Biochemist: The target is the bacterial Veg protein: MPTTIAQIKEKMEDQIGSKITLVAQTGRKRQTEHTGVLSELYPAVFVVDLEDADHSFDRVSYSYTDILTHTVEVEFL

The starting nanobody, numbered sequentially, is: QVQLVESGGGLVQAGGSLRLSCAASGRTSSINAMGWFRQAPGKERESVAAIIFSYGRTHYADSVKGRFTISRDNSKNTVYLQMNSLKPEDTAVYYCAAAGINVSGKPDLYDYWGQGTQVTVSS

A model of the two together, with the target as the first chain:
């Protein structure tokens, strides 16, 4: 596990444009999963272009702190 | 600072089974994913299976789905690859790999690699 925001950003920089899976905790022992493209990195947040079953795309952002706290998990495919 | 040791390879007849083990030692608290890769002579190394520790998610190559199972023993920092219904095309050196991030099939993102164990499937 990366232990700092800088380590998380460094790992992600080489992966801009890569397909990823986002896994979020949505309740007690519940997870949801979405696929998308890691599109942008900003100093405090990263941006994912989400893909859903209807082939629409939404853009979402998460803080790097969300990875540190396991609020969201990013899986590189 | 992490060492991976594979075991369980060998010679087996087609249709048979083998169970590979990979024991991790050293600074294992930094590991978030482990996986198995294989390389046959004259071929590129390919992903076989992976397990993501934080949620227990598993991933498999299409060529092994339904025949191979990756699992983990949390108490021993060990992952296993149960290989059933083996075919001659499964013949390869099998490598264990570990990563500090959640990764499934991208070998460039795995930080640690074992030395490999030979699996040979005869007809």

Structural biologist: All structures and binding effects here are computed, not measured, and may be mistaken.

Biochemist: The first trial makes S54N and R57N in CDR2. Is the predicted effect on affinity positive, negative or null?

Structural biologist: About null, so the starting design remains the current lead. Position 54 trades a hydrogen bond to target Glu73 for contact with His70. Position 57 loses salt bridges to target Glu33 and Glu75 but hydrogen-bonds to Gln31 and Glu73 in a shifted pose, perhaps compensating.

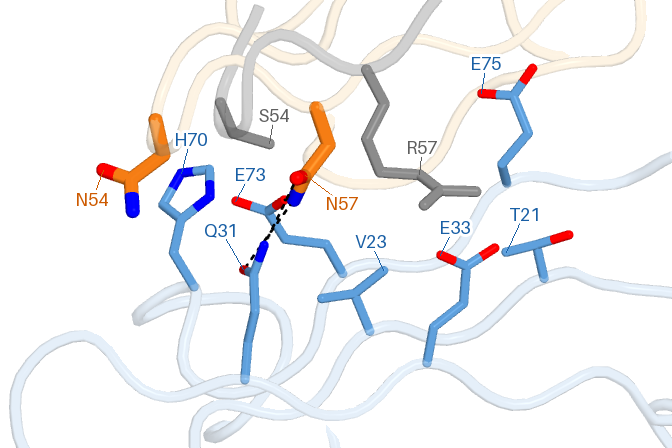
R57N and S54N near target Glu33, His70, Glu73 and Glu75, with old side chains gray, new ones orange and target residues blue. Each close-up shows one of several predicted models, with close polar atoms joined by dashes; some don't hold up in repeat predictions, and the text doesn't count them.

Biochemist: Are G100E, I101V and L109W, in CDR3, an improvement or a regression?

Structural biologist: A predicted improvement, giving a new lead. The pose shifts. Glu100 hydrogen-bonds to target Thr3 and His70, where glycine had no steady partner, and position 101 moves from target Lys11 and Phe76 to Thr3 and Ile67. Leu109 touched target Gln15 and Phe76; tryptophan spans Ile8, Lys11, Met12 and Phe76. Its broad ring plausibly suits that largely nonpolar patch, though the mutations share the credit.

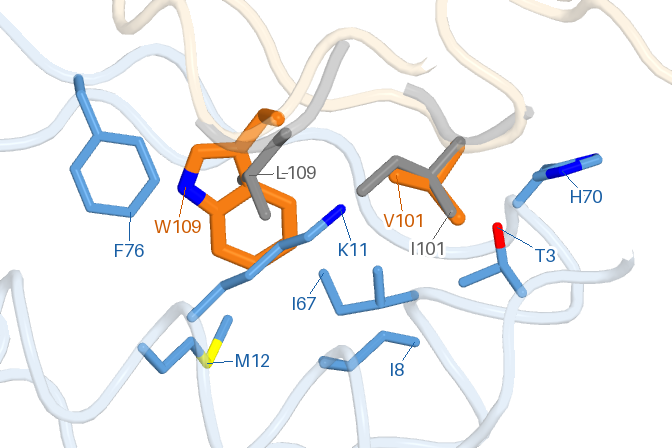
L109W and I101V near target Thr3, Ile8, Met12, Ile67 and Phe76, with the old binder overlaid on the new pose.

Biochemist: Does combining I52T in CDR2 with V103Y and D111Q in CDR3 sacrifice binding strength?

Structural biologist: No, predicted strength is preserved, and the lead stands. Thr52 adds a hydrogen bond to target Glu73. Tyr103 keeps valine's contacts with target Val74 and Phe76 but loses Ile67. Position 111 swaps a salt bridge to target Lys11 for a hydrogen bond to Thr3. Gains and losses may cancel.

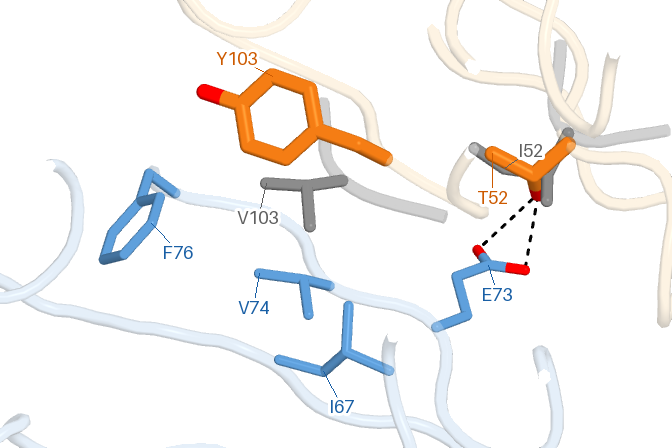
V103Y and I52T beside target Ile67, Glu73, Val74 and Phe76.

Biochemist: What effect do N32F in CDR1 and K106L in CDR3 have on affinity?

Structural biologist: Strongly positive in the prediction, so both carry forward. Their partners are unchanged: target His70 for position 32, Gln15 and Phe76 for 106. Nonpolar side chains may cover these surfaces with less cost for shedding water, but the contacts alone don't explain so large a gain.

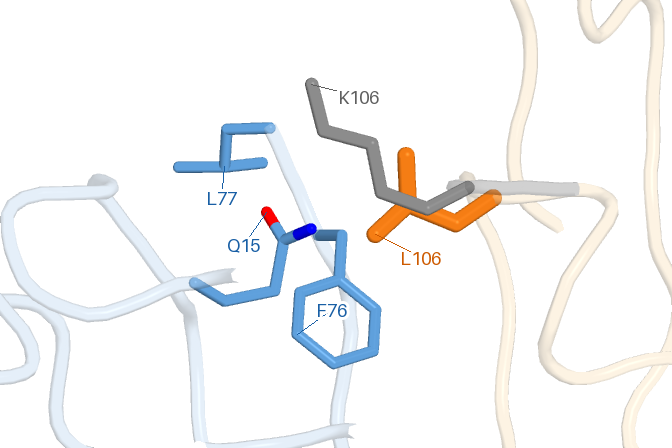
K106L beside target Gln15, Phe76 and Leu77.

Biochemist: Do F32K and W109L improve on the current lead or set it back?

Structural biologist: They are a large predicted setback, with no reliable binding pose. The rings that met target His70 and the patch around Met12 are both gone. Leu109 supported a pose in the starting design, so it is unlikely to be the whole explanation.

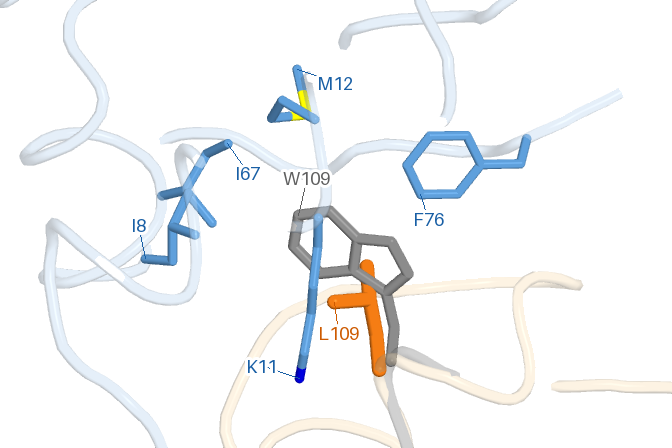
W109L overlaid on the earlier pose, near target Ile8, Lys11, Met12 and Phe76.

Biochemist: Do N102G and D108G, both in CDR3, cost binding strength?

Structural biologist: No, predicted strength improves, and this becomes the lead. Asn102 hydrogen-bonded to the backbone of target His70 and Val74, and Asp108's backbone bonded to Lys11; the glycines only graze Val74 and Lys11. Their flexibility may let the loop settle, since binder Val103 now pairs backbone to backbone with target Val74 and Phe76.

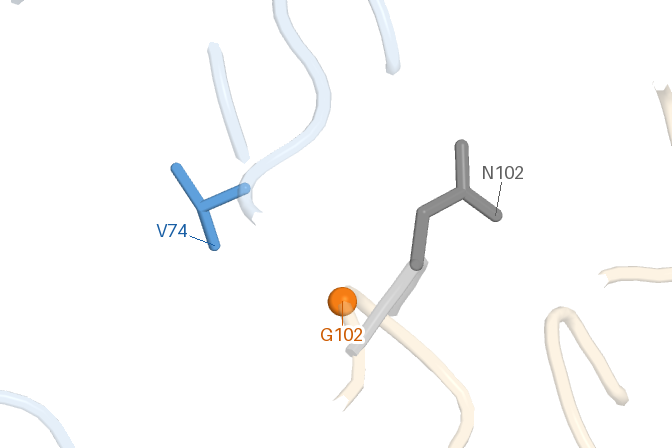
N102G beside target Val74, with the old binder overlaid on the new pose.

Biochemist: With R57N and E100L, is the effect positive, negative or null?

Structural biologist: Strongly negative, as modelled. Asn57 loses the salt bridges to target Glu33 and Glu75, this time finding no steady replacement. Leu100 touches target Pro2 but lacks glutamate's hydrogen bonds to Thr3. Binder Tyr55 also lets go of target Glu73 and Glu75. Polar anchoring seems to suffer on both loops.

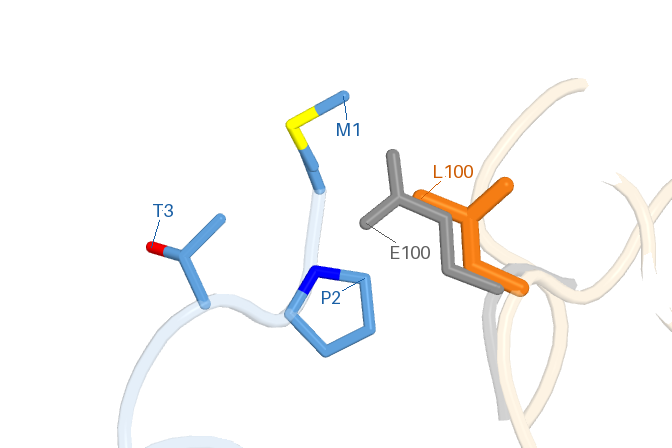
E100L beside target Met1, Pro2 and Thr3.

Biochemist: Is the variant with V103Y and G105F a step forward or back?

Structural biologist: Neither; it is predicted to perform on par, so the lead stays. Tyr103 retains the backbone bonds to target Val74 and Phe76. Phe105 gives up glycine's backbone bond to Phe76 but rests against Phe76 and Leu77. This strand apparently accommodates rings without rewarding them.

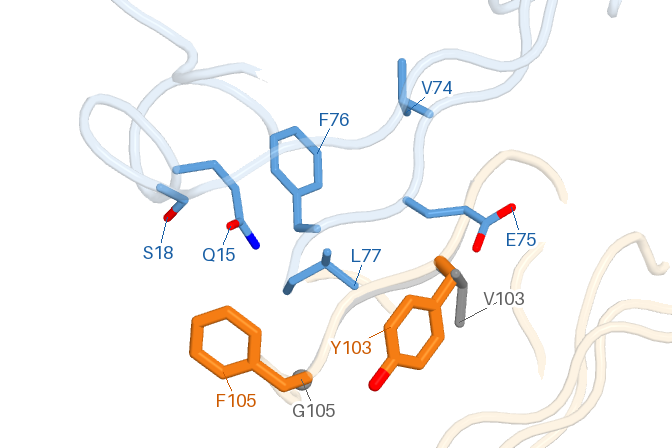
V103Y and G105F along target Val74, Glu75, Phe76 and Leu77.

Biochemist: Does pairing I52T with G105L sacrifice strength?

Structural biologist: Yes, predicted strength drops. Leu105 keeps the backbone bond to target Phe76 and adds contact with Leu77. But Thr52 only brushes target Glu73, where isoleucine lay against Glu75, and binder Tyr55 loses Glu75 too. That loosening may be responsible, although an earlier lead tolerated I52T alongside other mutations.

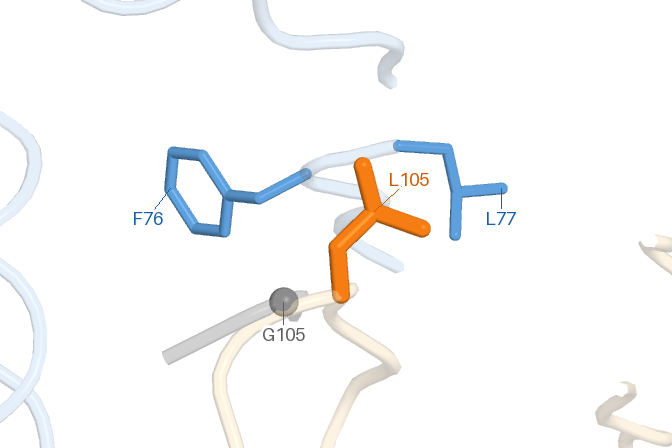
G105L beside target Phe76 and Leu77.

Biochemist: How do F32S, G102Y and G105S affect affinity?

Structural biologist: Very negatively in the model, which finds no dependable pose. Ser32 removes the ring lying against target His70 and Glu73, Tyr102 adds bulk near Val74, and Ser105 alters a residue backbone-bonded to Phe76. Position 105 has accepted larger residues, so I suspect the other mutations more.

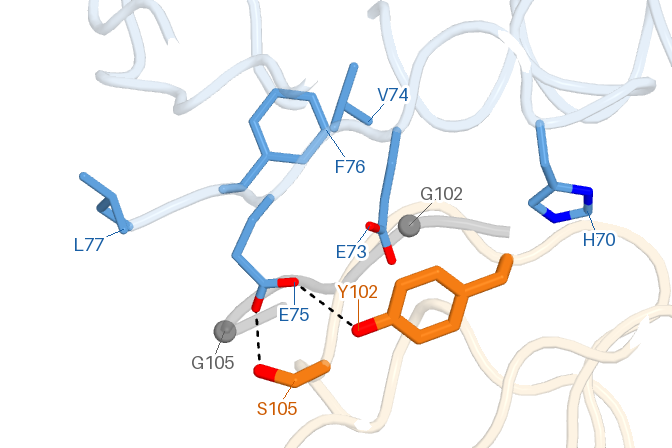
G102Y and G105S near target His70, Glu73, Val74 and Phe76.

Biochemist: Are I52F and V103L an improvement or a regression?

Structural biologist: A severe predicted regression, with no trustworthy pose. Binder Ile52 and Val103 both touched target Glu75, and Val103 also made backbone bonds to its neighbors. Since tyrosine fits at 103, size alone there is an unlikely cause. Phe52 may crowd the interface, or leucine may suit strand pairing less well.

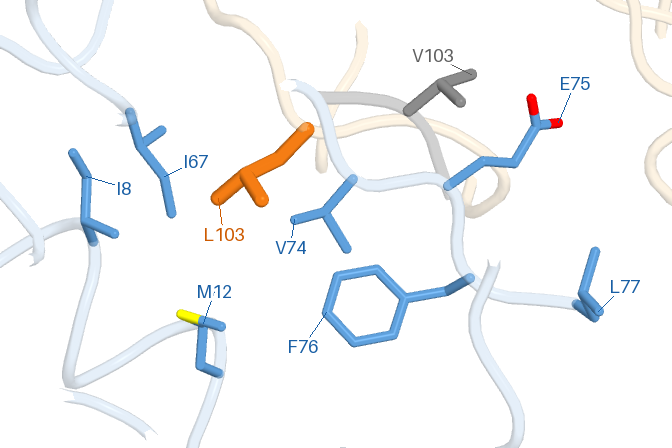
V103L near target Ile67, Val74, Glu75 and Phe76.

Biochemist: Do Y55L in CDR2, E100H and G105A give up binding strength?

Structural biologist: Yes, binding is predicted to weaken. Tyr55 covered target Val23, Glu73 and Glu75 and hydrogen-bonded to Glu75; leucine merely skims Gln31. His100 touches target Thr3 without glutamate's hydrogen bonds. Ala105 keeps its backbone bond to target Phe76, so the other mutations look costlier.

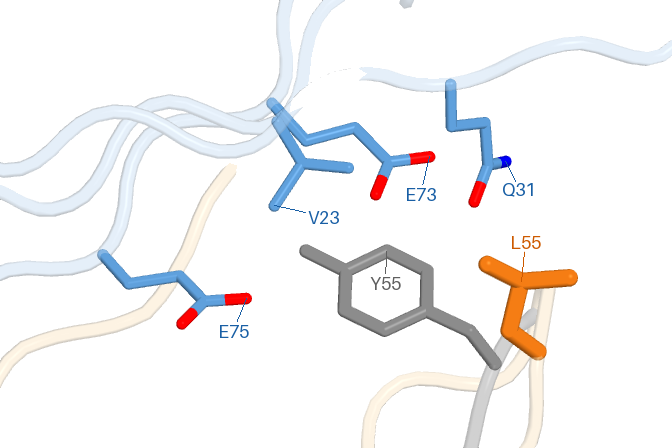
Y55L near target Val23, Gln31, Glu73 and Glu75.

Biochemist: Is the effect of Y55F, R57W and D111S positive, negative or null?

Structural biologist: Strongly negative, by prediction. Phe55 still touches target Val23 and Glu73 but lacks the hydroxyl to bond with Glu75. Trp57 spreads over target Thr21, Leu22, Val23 and Glu75, forfeiting arginine's salt bridges. Ser111 reduces the salt bridge with target Lys11 to a hydrogen bond. Extra nonpolar contact apparently cannot replace these polar pairings.

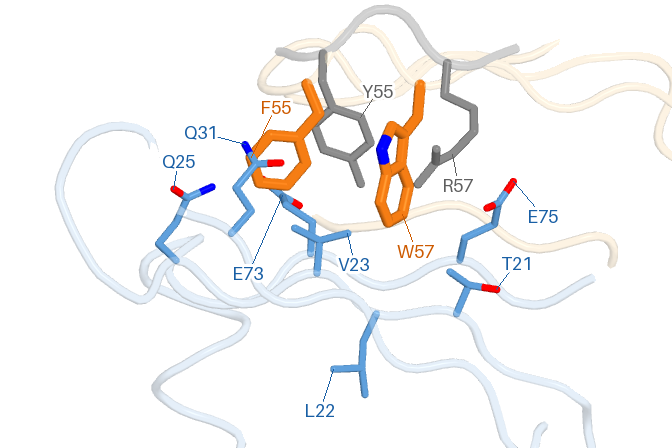
Y55F and R57W near target Thr21, Val23, Glu73 and Glu75.

Biochemist: How do A50K in CDR2, Y55D and G102Y compare with the lead?

Structural biologist: They are a major predicted regression, leaving no credible pose. Asp55 would put negative charge beside target Glu73 and Glu75. Lys50 and Tyr102 replace small residues that scarcely reached target Leu77 and Val74, respectively. Repulsion, crowding or both could be responsible.

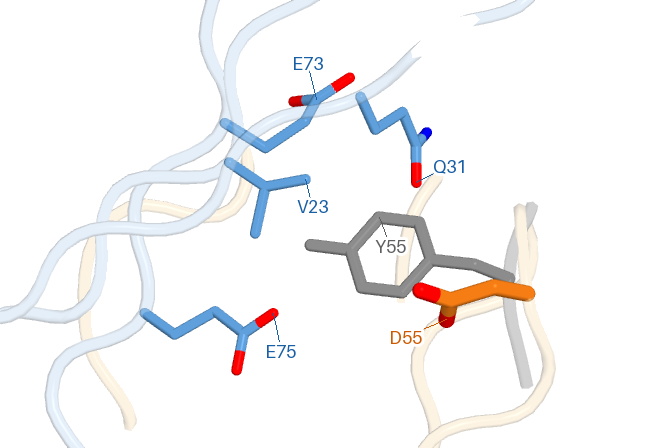
Y55D overlaid on the earlier pose, near target Val23, Glu73 and Glu75.

Biochemist: Do V103S and S104Q, in CDR3, sacrifice strength?

Structural biologist: Yes, a great deal in the prediction. Ser103 still hydrogen-bonds to target Phe76 but loses valine's backbone pairing with Val74. Gln104 touches target Glu75, abandoning serine's hydrogen bond to Gln15. Valine and tyrosine favor extended strands more than serine does, which may matter at 103.

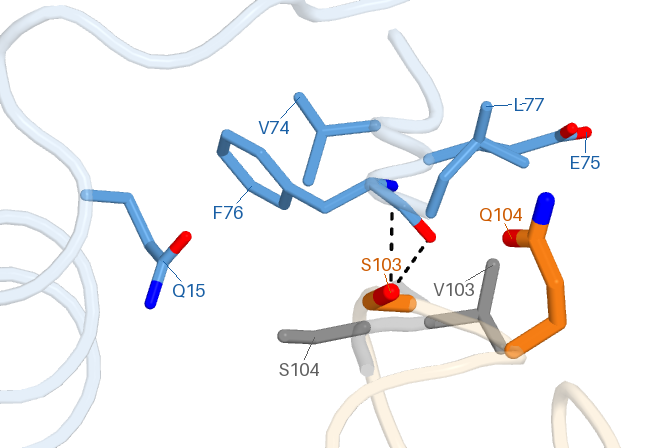
V103S and S104Q near target Gln15, Val74, Glu75 and Phe76.

Biochemist: What do Y55L, R57I and W109Y do to affinity?

Structural biologist: The computed effect is strongly negative, and no convincing pose emerges. Leu55 and Ile57 cannot supply the hydrogen bond and salt bridges to the target's glutamates. Tyr109 offers a smaller ring where tryptophan covered target Lys11, Met12, Gln15, Val74 and Phe76. Their separate costs are unknown.

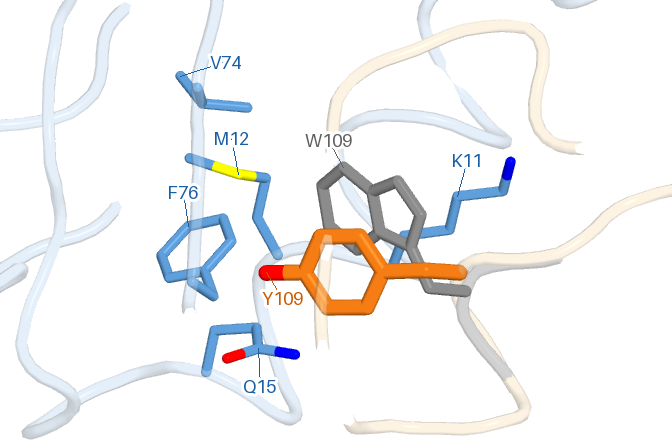
W109Y overlaid on the earlier pose, near target Lys11, Met12, Gln15, Val74 and Phe76.

Biochemist: Which design is best overall?

Structural biologist: The lead from the sixth trial, carrying N32F, G100E, I101V, N102G, K106L, D108G and W109L's reverse, L109W. Its interface is confidently modelled, and it is predicted to bind far better than the start: QVQLVESGGGLVQAGGSLRLSCAASGRTSSIFAMGWFRQAPGKERESVAAIIFSYGRTHYADSVKGRFTISRDNSKNTVYLQMNSLKPEDTAVYYCAAAEVGVSGLPGWYDYWGQGTQVTVSS

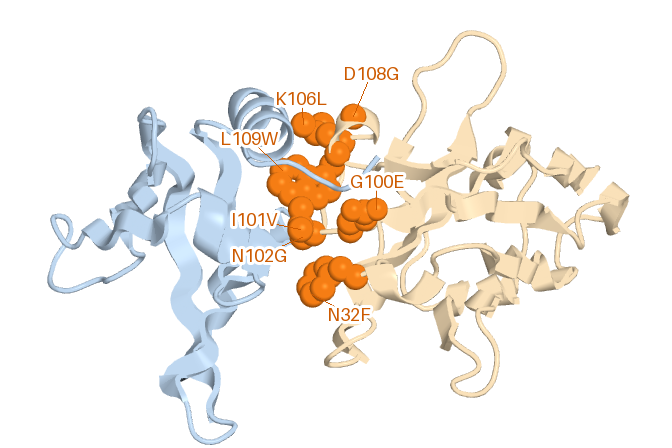
The final complex, with the target pale blue, the binder pale orange and side chains that differ from the start as orange spheres.

Biochemist: So what does this target want from a binder?

Structural biologist: The predictions favor a CDR3 that pairs with the backbone of target Val74 and Phe76, using a strand-friendly residue at 103 and glycine at 105, with further glycines at 102 and 108. They favor nonpolar coverage: Trp109 over target Met12 and Phe76, Phe32 against His70, Val101 against Ile67 and Leu106 beside Gln15.

They also favor matched polar partners: Tyr55 and Arg57 for the target's acidic patch around Glu33 and Glu75, supported by Ile52; Glu100 for target Thr3; Ser104 for Gln15; and Asp111 for Lys11.

The predictions argue against stripping those polar groups from the final design, shrinking the rings at 32 and 109, adding bulk at 52 or 102, or placing an acid at 55. Because mutations always came in groups, each single-position preference remains an inference.